Fitting a nanobody to a DUF1330 protein

A lysine projects from a helix beside a largely hydrophobic patch on the target, a DUF1330 domain-containing protein from Bacteroidota. The binder is a 117-residue nanobody that meets this patch with its three loops, CDR1, CDR2 and CDR3. Every structure and every effect on binding described here comes from computation, not experiment.

Target sequence: MAITLMVSIKVEDFAKWKAAFDAAASMREKMGIKILGIFQEVVDERSVSLISEYPSLEVAKAILASPEWEAAQQKAGVIGGFQVTYFNKVQ

Starting nanobody: QVQLAESGGGLVQPGGSLRLSCSASGGTVRLFAMGWYRQAPGKQRELVASILLVGDGETNYADSVKGRFTISRDNVEKRVYLEMNNLKPEDTAVYYCNAVAVYSDYWGQGTQVTVSS

A model of the two together, with the target as the first chain:
Amino acid sequence: MAITLMVSIKVEDFAKWKAAFDAAASMREKMGIKILGIFQEVVDERSVSLISEYPSLEVAKAILASPEWEAAQQKAGVIGGFQVTYFNKVQ
Amino acid sequence: QVQLAESGGGLVQPGGSLRLSCSASGGTVRLFAMGWYRQAPGKQRELVASILLVGDGETNYADSVKGRFTISRDNVEKRVYLEMNNLKPEDTAVYYCNAVAVYSDYWGQGTQVTVSS
Repeated sequence: MAITLMVSIKVEDFAKWKAAFDAAASMREKMGIKILGIFQEVVDERSVSLISEYPSLEVAKAILASPEWEAAQQKAGVIGGFQVTYFNKVQ
Repeated sequence: QVQLAESGGGLVQPGGSLRLSCSASGGTVRLFAMGWYRQAPGKQRELVASILLVGDGETNYADSVKGRFTISRDNVEKRVYLEMNNLKPEDTAVYYCNAVAVYSDYWGQGTQVTVSS
């Protein structure tokens, strides 16, 4: 059962982060991850939020807890602010 | 480290069938998807079919093989199959098994499929 989540982060540099994010697009597709939206905070362009759909809650938790995911965030310049909220789709 | 073992390739006449098999071993890495890509001489490697190993097992097929090829998985083992029916000369290629982990993937050595009279 697919799960929707929002991830909010702070990045060192948006252009660097976006380039790394875009470079991983084919791998995300292979993992069954769908990006529904990417947002910057109105004033602070380094505050980024993503809305995504993962194949299941268990998959999302496993990926986000993995050392590979953490290493990818560090390489992309994620420096803090990490928050994750999981949602059930009601409509 | 994931190791992929492929089998089932060969020489077949047009209209024939083959079944490819791929198993993944190296048990410490969680896999999220498996599938098959192919590469003909002088061409780029292209997706043939993929299946998620998680969730409902969503499949994806290249347009050129829809209705002729079927990918399936063994729910207990990390193994996938590709049933190839009504084979055509343009299906001739080296077929590679692919397994997907978190932000990384693994490739088999490839198995030759040749469709010729």

Numbering runs sequentially along each chain and follows no antibody scheme. Changed residues always belong to the nanobody, and the residues they touch belong to the target. Each candidate is built on and compared with the baseline, the best design so far.

The first candidate has glutamate in place of Phe32 and serine in place of Ala33 in CDR1, and phenylalanine in place of Ala101 in CDR3. Phe32 rests on the target's Val59 and Ile63, while the alanines graze Lys30 and Met31, respectively. These changes are likely to be very detrimental to binding. No reliable pose emerges. A charge against hydrophobic residues is a plausible cause, though crowding at 101 could contribute.

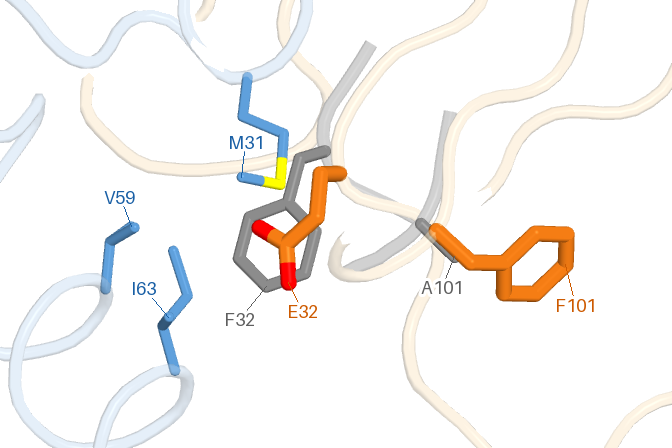
Glutamate for Phe32 and phenylalanine for Ala101 near the target's Met31, Val59 and Ile63, with old side chains gray, new ones orange and target residues blue. The close-ups each come from a single predicted structure, whose polar contacts are dashed; the text counts only contacts that most of the models share.

Next comes glutamine in place of Asp105, a CDR3 residue that lies against the target's Met27 and forms a salt bridge with Lys30. The variant is predicted to be a worse binder than the baseline. Its placement is uncertain, and since the change stands alone, it suggests that a negative charge facing Lys30 helps anchor the loop.

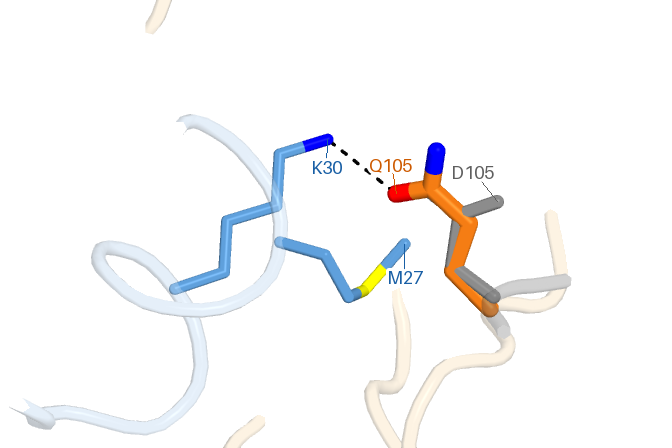
Glutamine for Asp105, with the target's Met27 and Lys30.

Alanine in place of Asn98 and threonine in place of Ser104 alter CDR3 residues that only brush the target's Lys30 and Met27, respectively. The resulting nanobody is expected to bind about as tightly as the baseline, which is retained. Ala98 has no consistent contact and Thr104 still brushes Met27, so both positions seem peripheral.

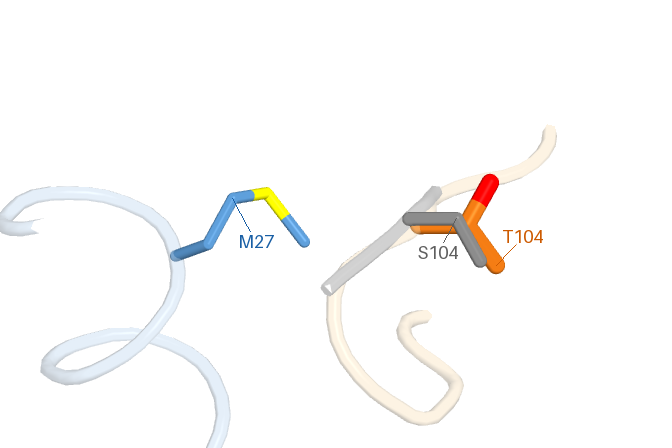
Threonine for Ser104, beside the target's Met27.

Another candidate has tyrosine in place of Phe32, over the target's Val59 and Ile63, and leucine in place of Val102, which in CDR3 touches Ile63, Ser66 and Glu68. The pair is likely to benefit binding and becomes the baseline. Both new residues reach Met31, while Leu102 gives up Ser66, and the binder's Tyr103 trades Ala24 and Ala72 for Glu68. Better coverage of the methionine may explain the gain, but neither change can be credited alone.

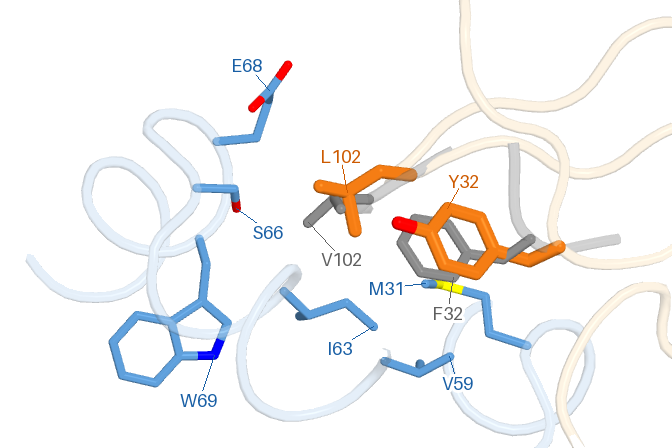
Tyrosine for Phe32 and leucine for Val102, with the target's Met31, Val59, Ile63 and Glu68.

Methionine in place of Leu102 is combined with phenylalanine in place of Asp105. The leucine sits against the target's Met31, Ile63 and Glu68, and the aspartate pairs with Lys30. This variant is modelled as a much worse binder. It has no dependable pose, plausibly because phenylalanine leaves Lys30 without its partner.

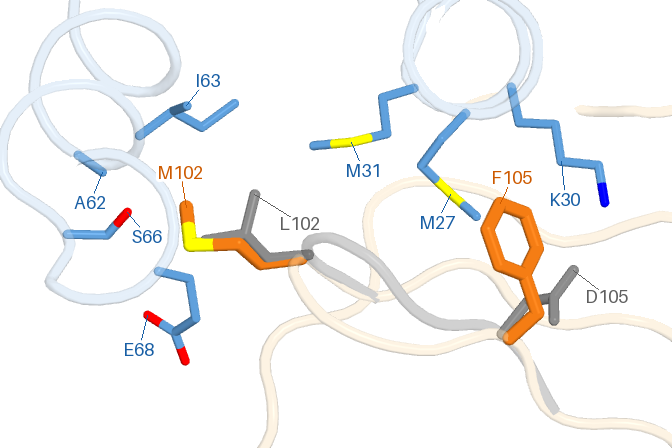
Methionine for Leu102 and phenylalanine for Asp105, overlaid on the baseline pose near the target's Lys30, Met31 and Ile63.

Lysine in place of Asp56, a CDR2 residue that grazes the target's Met1, accompanies serine in place of Asp105, the partner of Lys30. Predicted binding is far looser than the baseline's. The nanobody finds no settled position. Losing the salt bridge is again a likely cause, although the charge reversal at 56 may add to it.

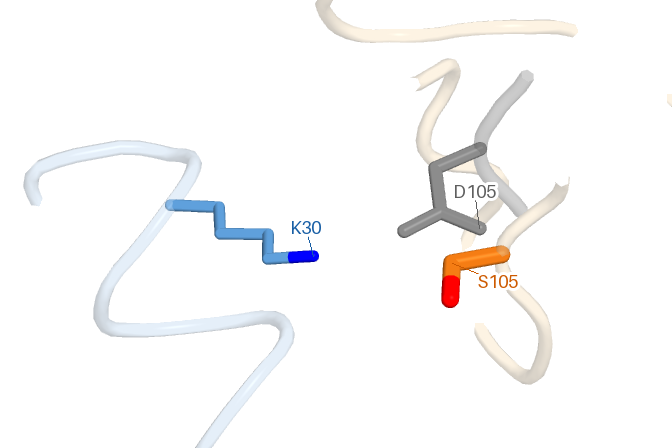
Serine for Asp105, opposite the target's Lys30.

The next candidate has glutamine in place of Leu102, which touches the target's Met31, Ile63 and Glu68, and arginine in place of Tyr103, which lies on Glu68 and Trp69. The changes are likely to harm binding severely. No convincing complex forms, perhaps because two strongly polar side chains are costly to bury against this mostly hydrophobic surface.

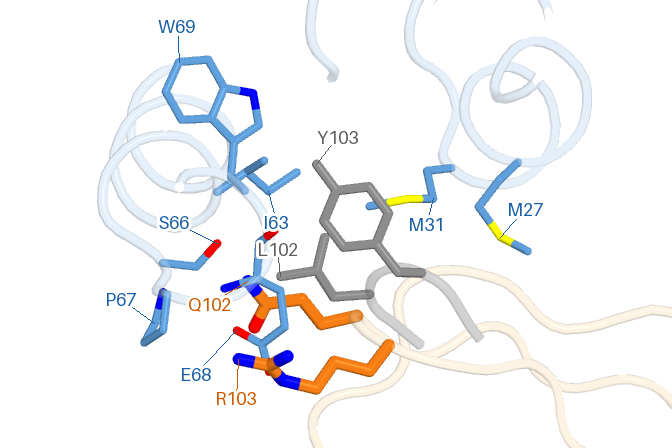
Glutamine for Leu102 and arginine for Tyr103, overlaid on the baseline pose near the target's Met31, Ile63, Glu68 and Trp69.

Phenylalanine is then tried in place of both Val54, which in CDR2 rests on the target's Pro55 and Val59, and Tyr103, on Glu68 and Trp69. The variant is computed to be a much worse binder. Phe103 adds Ala24 and Ala72, but Phe54 loses Pro55. Two salt bridges also vanish, from the binder's Arg30 to the target's Glu58 and from the binder's Glu58 to the target's Lys34. A ring at 54 may be too bulky, though the missing hydroxyl at 103 could also matter.

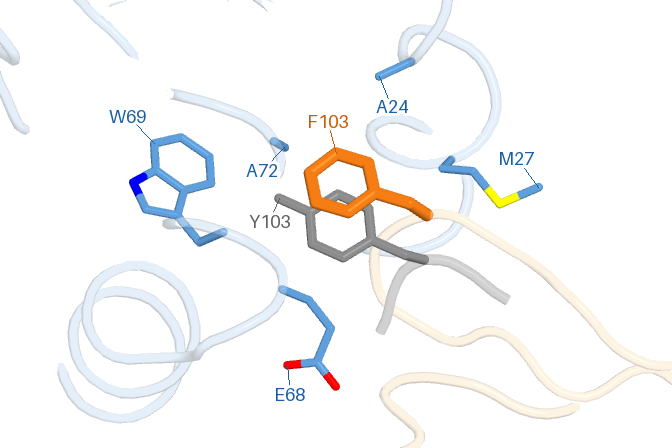
Phenylalanine for Tyr103, among the target's Ala24, Glu68, Trp69 and Ala72.

Glycine in place of Val54 removes the side chain lying on the target's Pro55 and Val59. The resulting nanobody is predicted to bind far more tightly and becomes the baseline. Gly54 hardly touches either residue, and the salt bridge to Lys34 is lost, but the binder's Arg30 now reaches Ala62, Leu52 reaches Met31 and Leu102 reaches Trp69. Less bulk, or a more flexible backbone, probably lets the loops settle better.

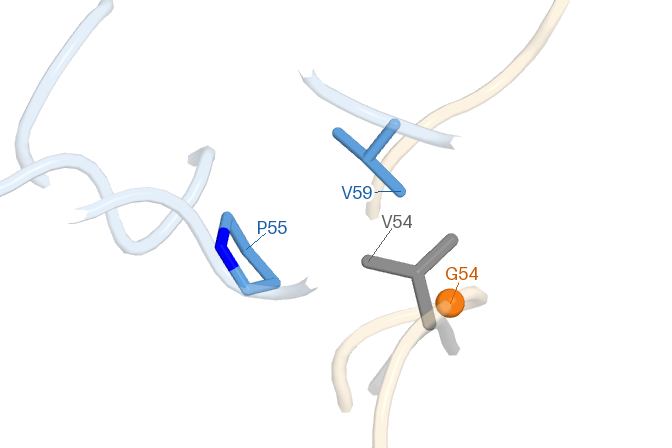
Glycine for Val54, beside the target's Pro55 and Val59.

Three CDR3 changes follow: isoleucine in place of Leu102, leucine in place of Tyr103 and isoleucine in place of Ser104. The old residues touch, in turn, the target's Met31, Ile63, Glu68 and Trp69; Glu68 and Ala72; and, faintly, Met27. The set is likely to be neutral for binding and is not kept. Ile102 loses Trp69, Leu103 moves to Met27 and Ile104 remains marginal. The loop appears to tolerate other hydrophobic shapes.

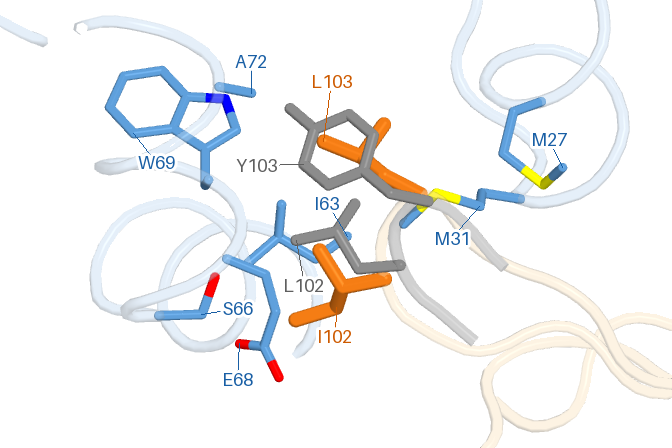
Isoleucine for Leu102 and leucine for Tyr103, with the target's Met27, Met31, Ile63 and Trp69.

The next candidate has lysine in place of Glu58, a CDR2 residue now without steady contact; valine in place of Leu102, on the target's Met31, Ile63, Glu68 and Trp69; and glutamate in place of Asp105, opposite Lys30. It is predicted to be a better binder, and all three changes enter the baseline. Val102 keeps the leucine's contacts, and Glu105 keeps the salt bridge while also lying against Met27. The binder's Tyr32 gains Ala62 and Tyr103 gains Ala24, though Tyr32 and Leu52 lose Met31. Glutamate's longer reach may help, but it is not tested alone. Lys58 sits near the target's like-charged Lys34, which does not explain a gain.

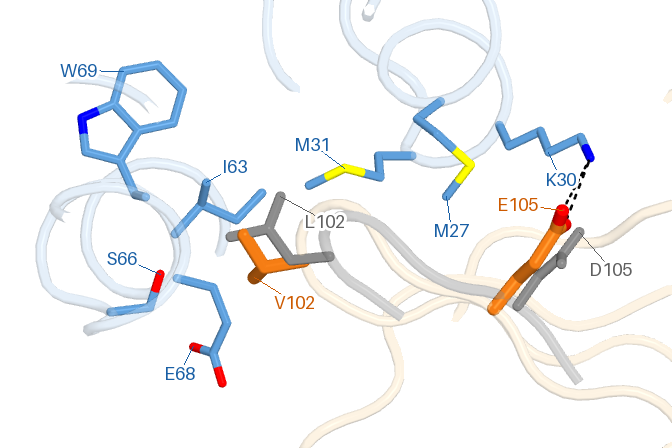
Valine for Leu102 and glutamate for Asp105, with the target's Met27, Lys30, Met31, Ile63 and Trp69.

Glutamine in place of Gly55 and valine in place of Asp56, both in CDR2, come with aspartate in place of Glu105. The glycine skims the target's Met1, Pro55, Ser56 and Val59, Asp56 hydrogen-bonds to the backbone of Met1, and Glu105 meets Met27 and Lys30. Binding is expected to be much looser. Gln55 makes no steady contact and Val56 loses the hydrogen bond. Asp105 preserves both its contacts, so the CDR2 changes are the likelier cause.

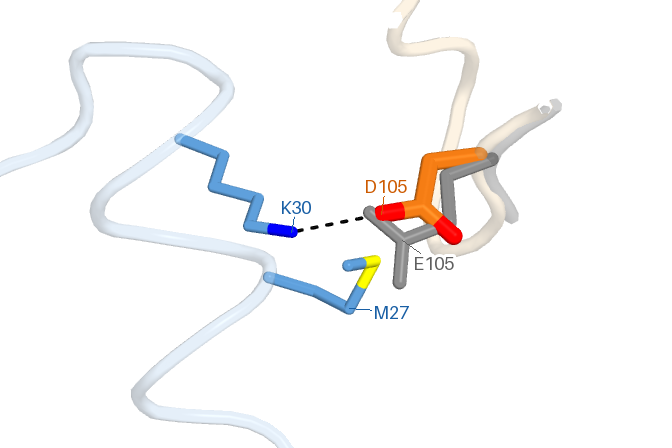
Aspartate for Glu105, with the target's Met27 and Lys30.

Another candidate has phenylalanine in place of both Tyr32 and Tyr103, and valine in place of Gly54. Tyr32 covers the target's Val59, Ala62 and Ile63, Tyr103 covers Ala24, Trp69 and Ala72, and Gly54 grazes Pro55 and Val59. The combination is likely to be strongly detrimental to binding. Both rings remain well packed and Val54 meets Val59, but the binder's Leu52 loses Gly32 and Asp56 loses its hydrogen bond. This fits renewed crowding at 54, without excluding a role for the hydroxyls.

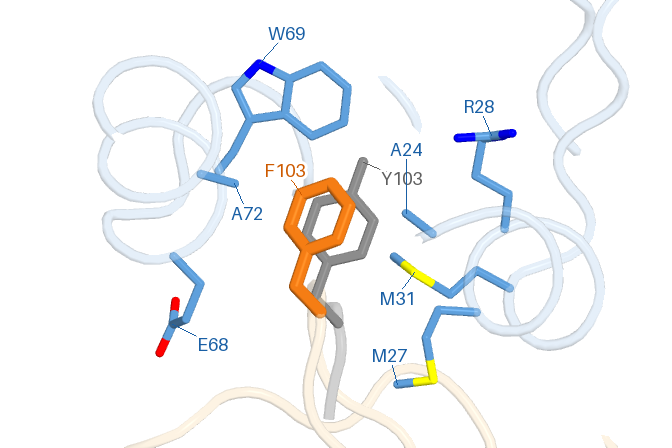
Phenylalanine for Tyr103, near the target's Ala24, Glu68, Trp69 and Ala72.

Tryptophan in place of Tyr32, alanine in place of Tyr103 and glutamine in place of Glu105 alter both of those aromatic contacts and the salt bridge to the target's Lys30. The variant is modelled as a worse binder. Trp32 adds Met31 to the tyrosine's contacts, Ala103 merely brushes Met27, and Gln105 holds Lys30 by a hydrogen bond. The lost packing and charge probably outweigh anything the larger ring offers.

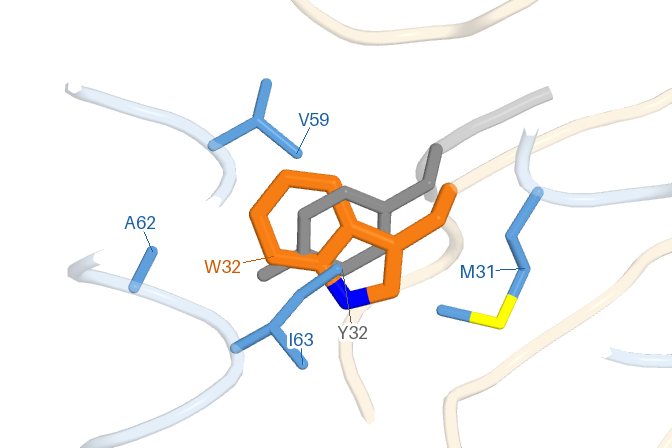
Tryptophan for Tyr32, against the target's Met31, Val59, Ala62 and Ile63.

Serine in place of Tyr32 takes the ring off the target's Val59, Ala62 and Ile63. The resulting nanobody is predicted to bind far more loosely. Ser32 packs only against Met31, and the binder's Arg30 loses its salt bridge to the target's Glu58. Serine keeps a hydroxyl, so the ring itself appears to be what this hydrophobic surface needs.

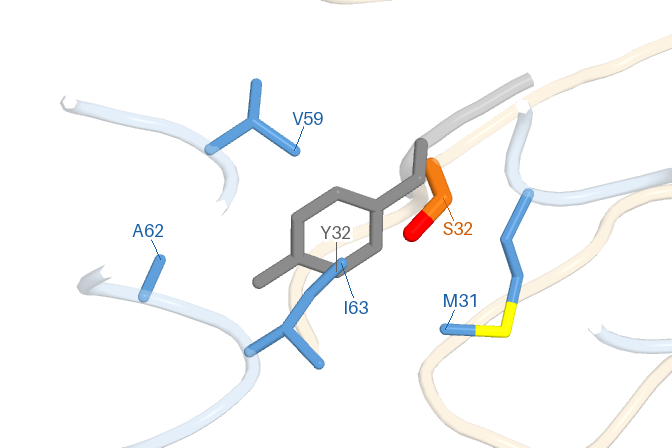
Serine for Tyr32, with the target's Met31, Val59, Ala62 and Ile63.

Tryptophan in place of Arg30 in CDR1 joins leucine in place of Gly55 and histidine in place of Tyr103. The arginine pairs with the target's Glu58, the glycine skims Pro55 and its surroundings, and the tyrosine covers Ala24, Trp69 and Ala72. The changes are likely to be very harmful to binding. No trustworthy pose results, and the lost salt bridge, added CDR2 bulk and more polar ring could each contribute.

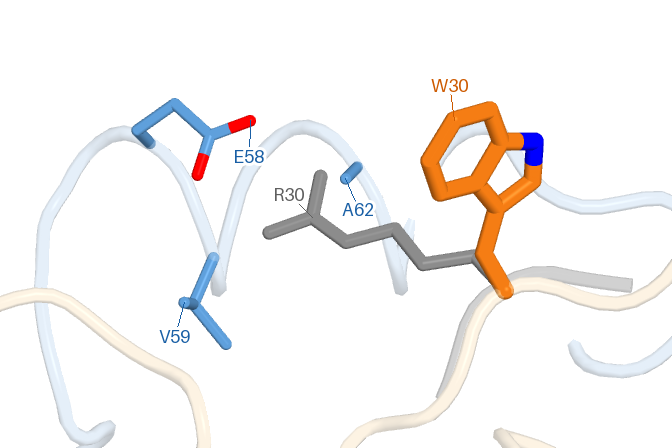
Tryptophan for Arg30, overlaid on the baseline pose near the target's Glu58, Val59 and Ala62.

The best design overall is the standing baseline, which differs from the start by Tyr32, Gly54, Lys58 and Glu105. Its interface is modelled with confidence, and it is predicted to bind far better than the starting nanobody.

Final nanobody: QVQLAESGGGLVQPGGSLRLSCSASGGTVRLYAMGWYRQAPGKQRELVASILLGGDGKTNYADSVKGRFTISRDNVEKRVYLEMNNLKPEDTAVYYCNAVAVYSEYWGQGTQVTVSS

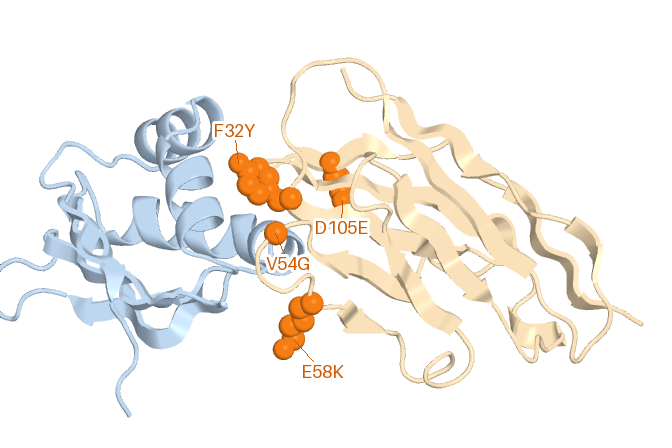
The final complex, with the target pale blue, the binder pale orange and the side chains that differ from the start as orange spheres.

The predictions favor a hydrophobic core flanked by charge pairs. The core wants an aromatic ring at binder position 32, over the target's Val59, Ala62 and Ile63, an aliphatic residue at 102, against Met31 and Ile63, and a sizeable residue such as tyrosine or leucine at 103. The binder's Leu52 and Val100 add packing but are never varied. On the flanks, an acid at 105 meets the target's Lys30, and the binder's Arg30 meets the target's Glu58, although the arginine is never tested alone. In CDR2, glycine is clearly preferred to valine at 54, and Gly55 and Asp56 are, on weaker evidence, worth keeping. The predictions disfavor bulk in that turn, small or strongly polar side chains in the core, and an uncharged residue opposite the target's Lys30.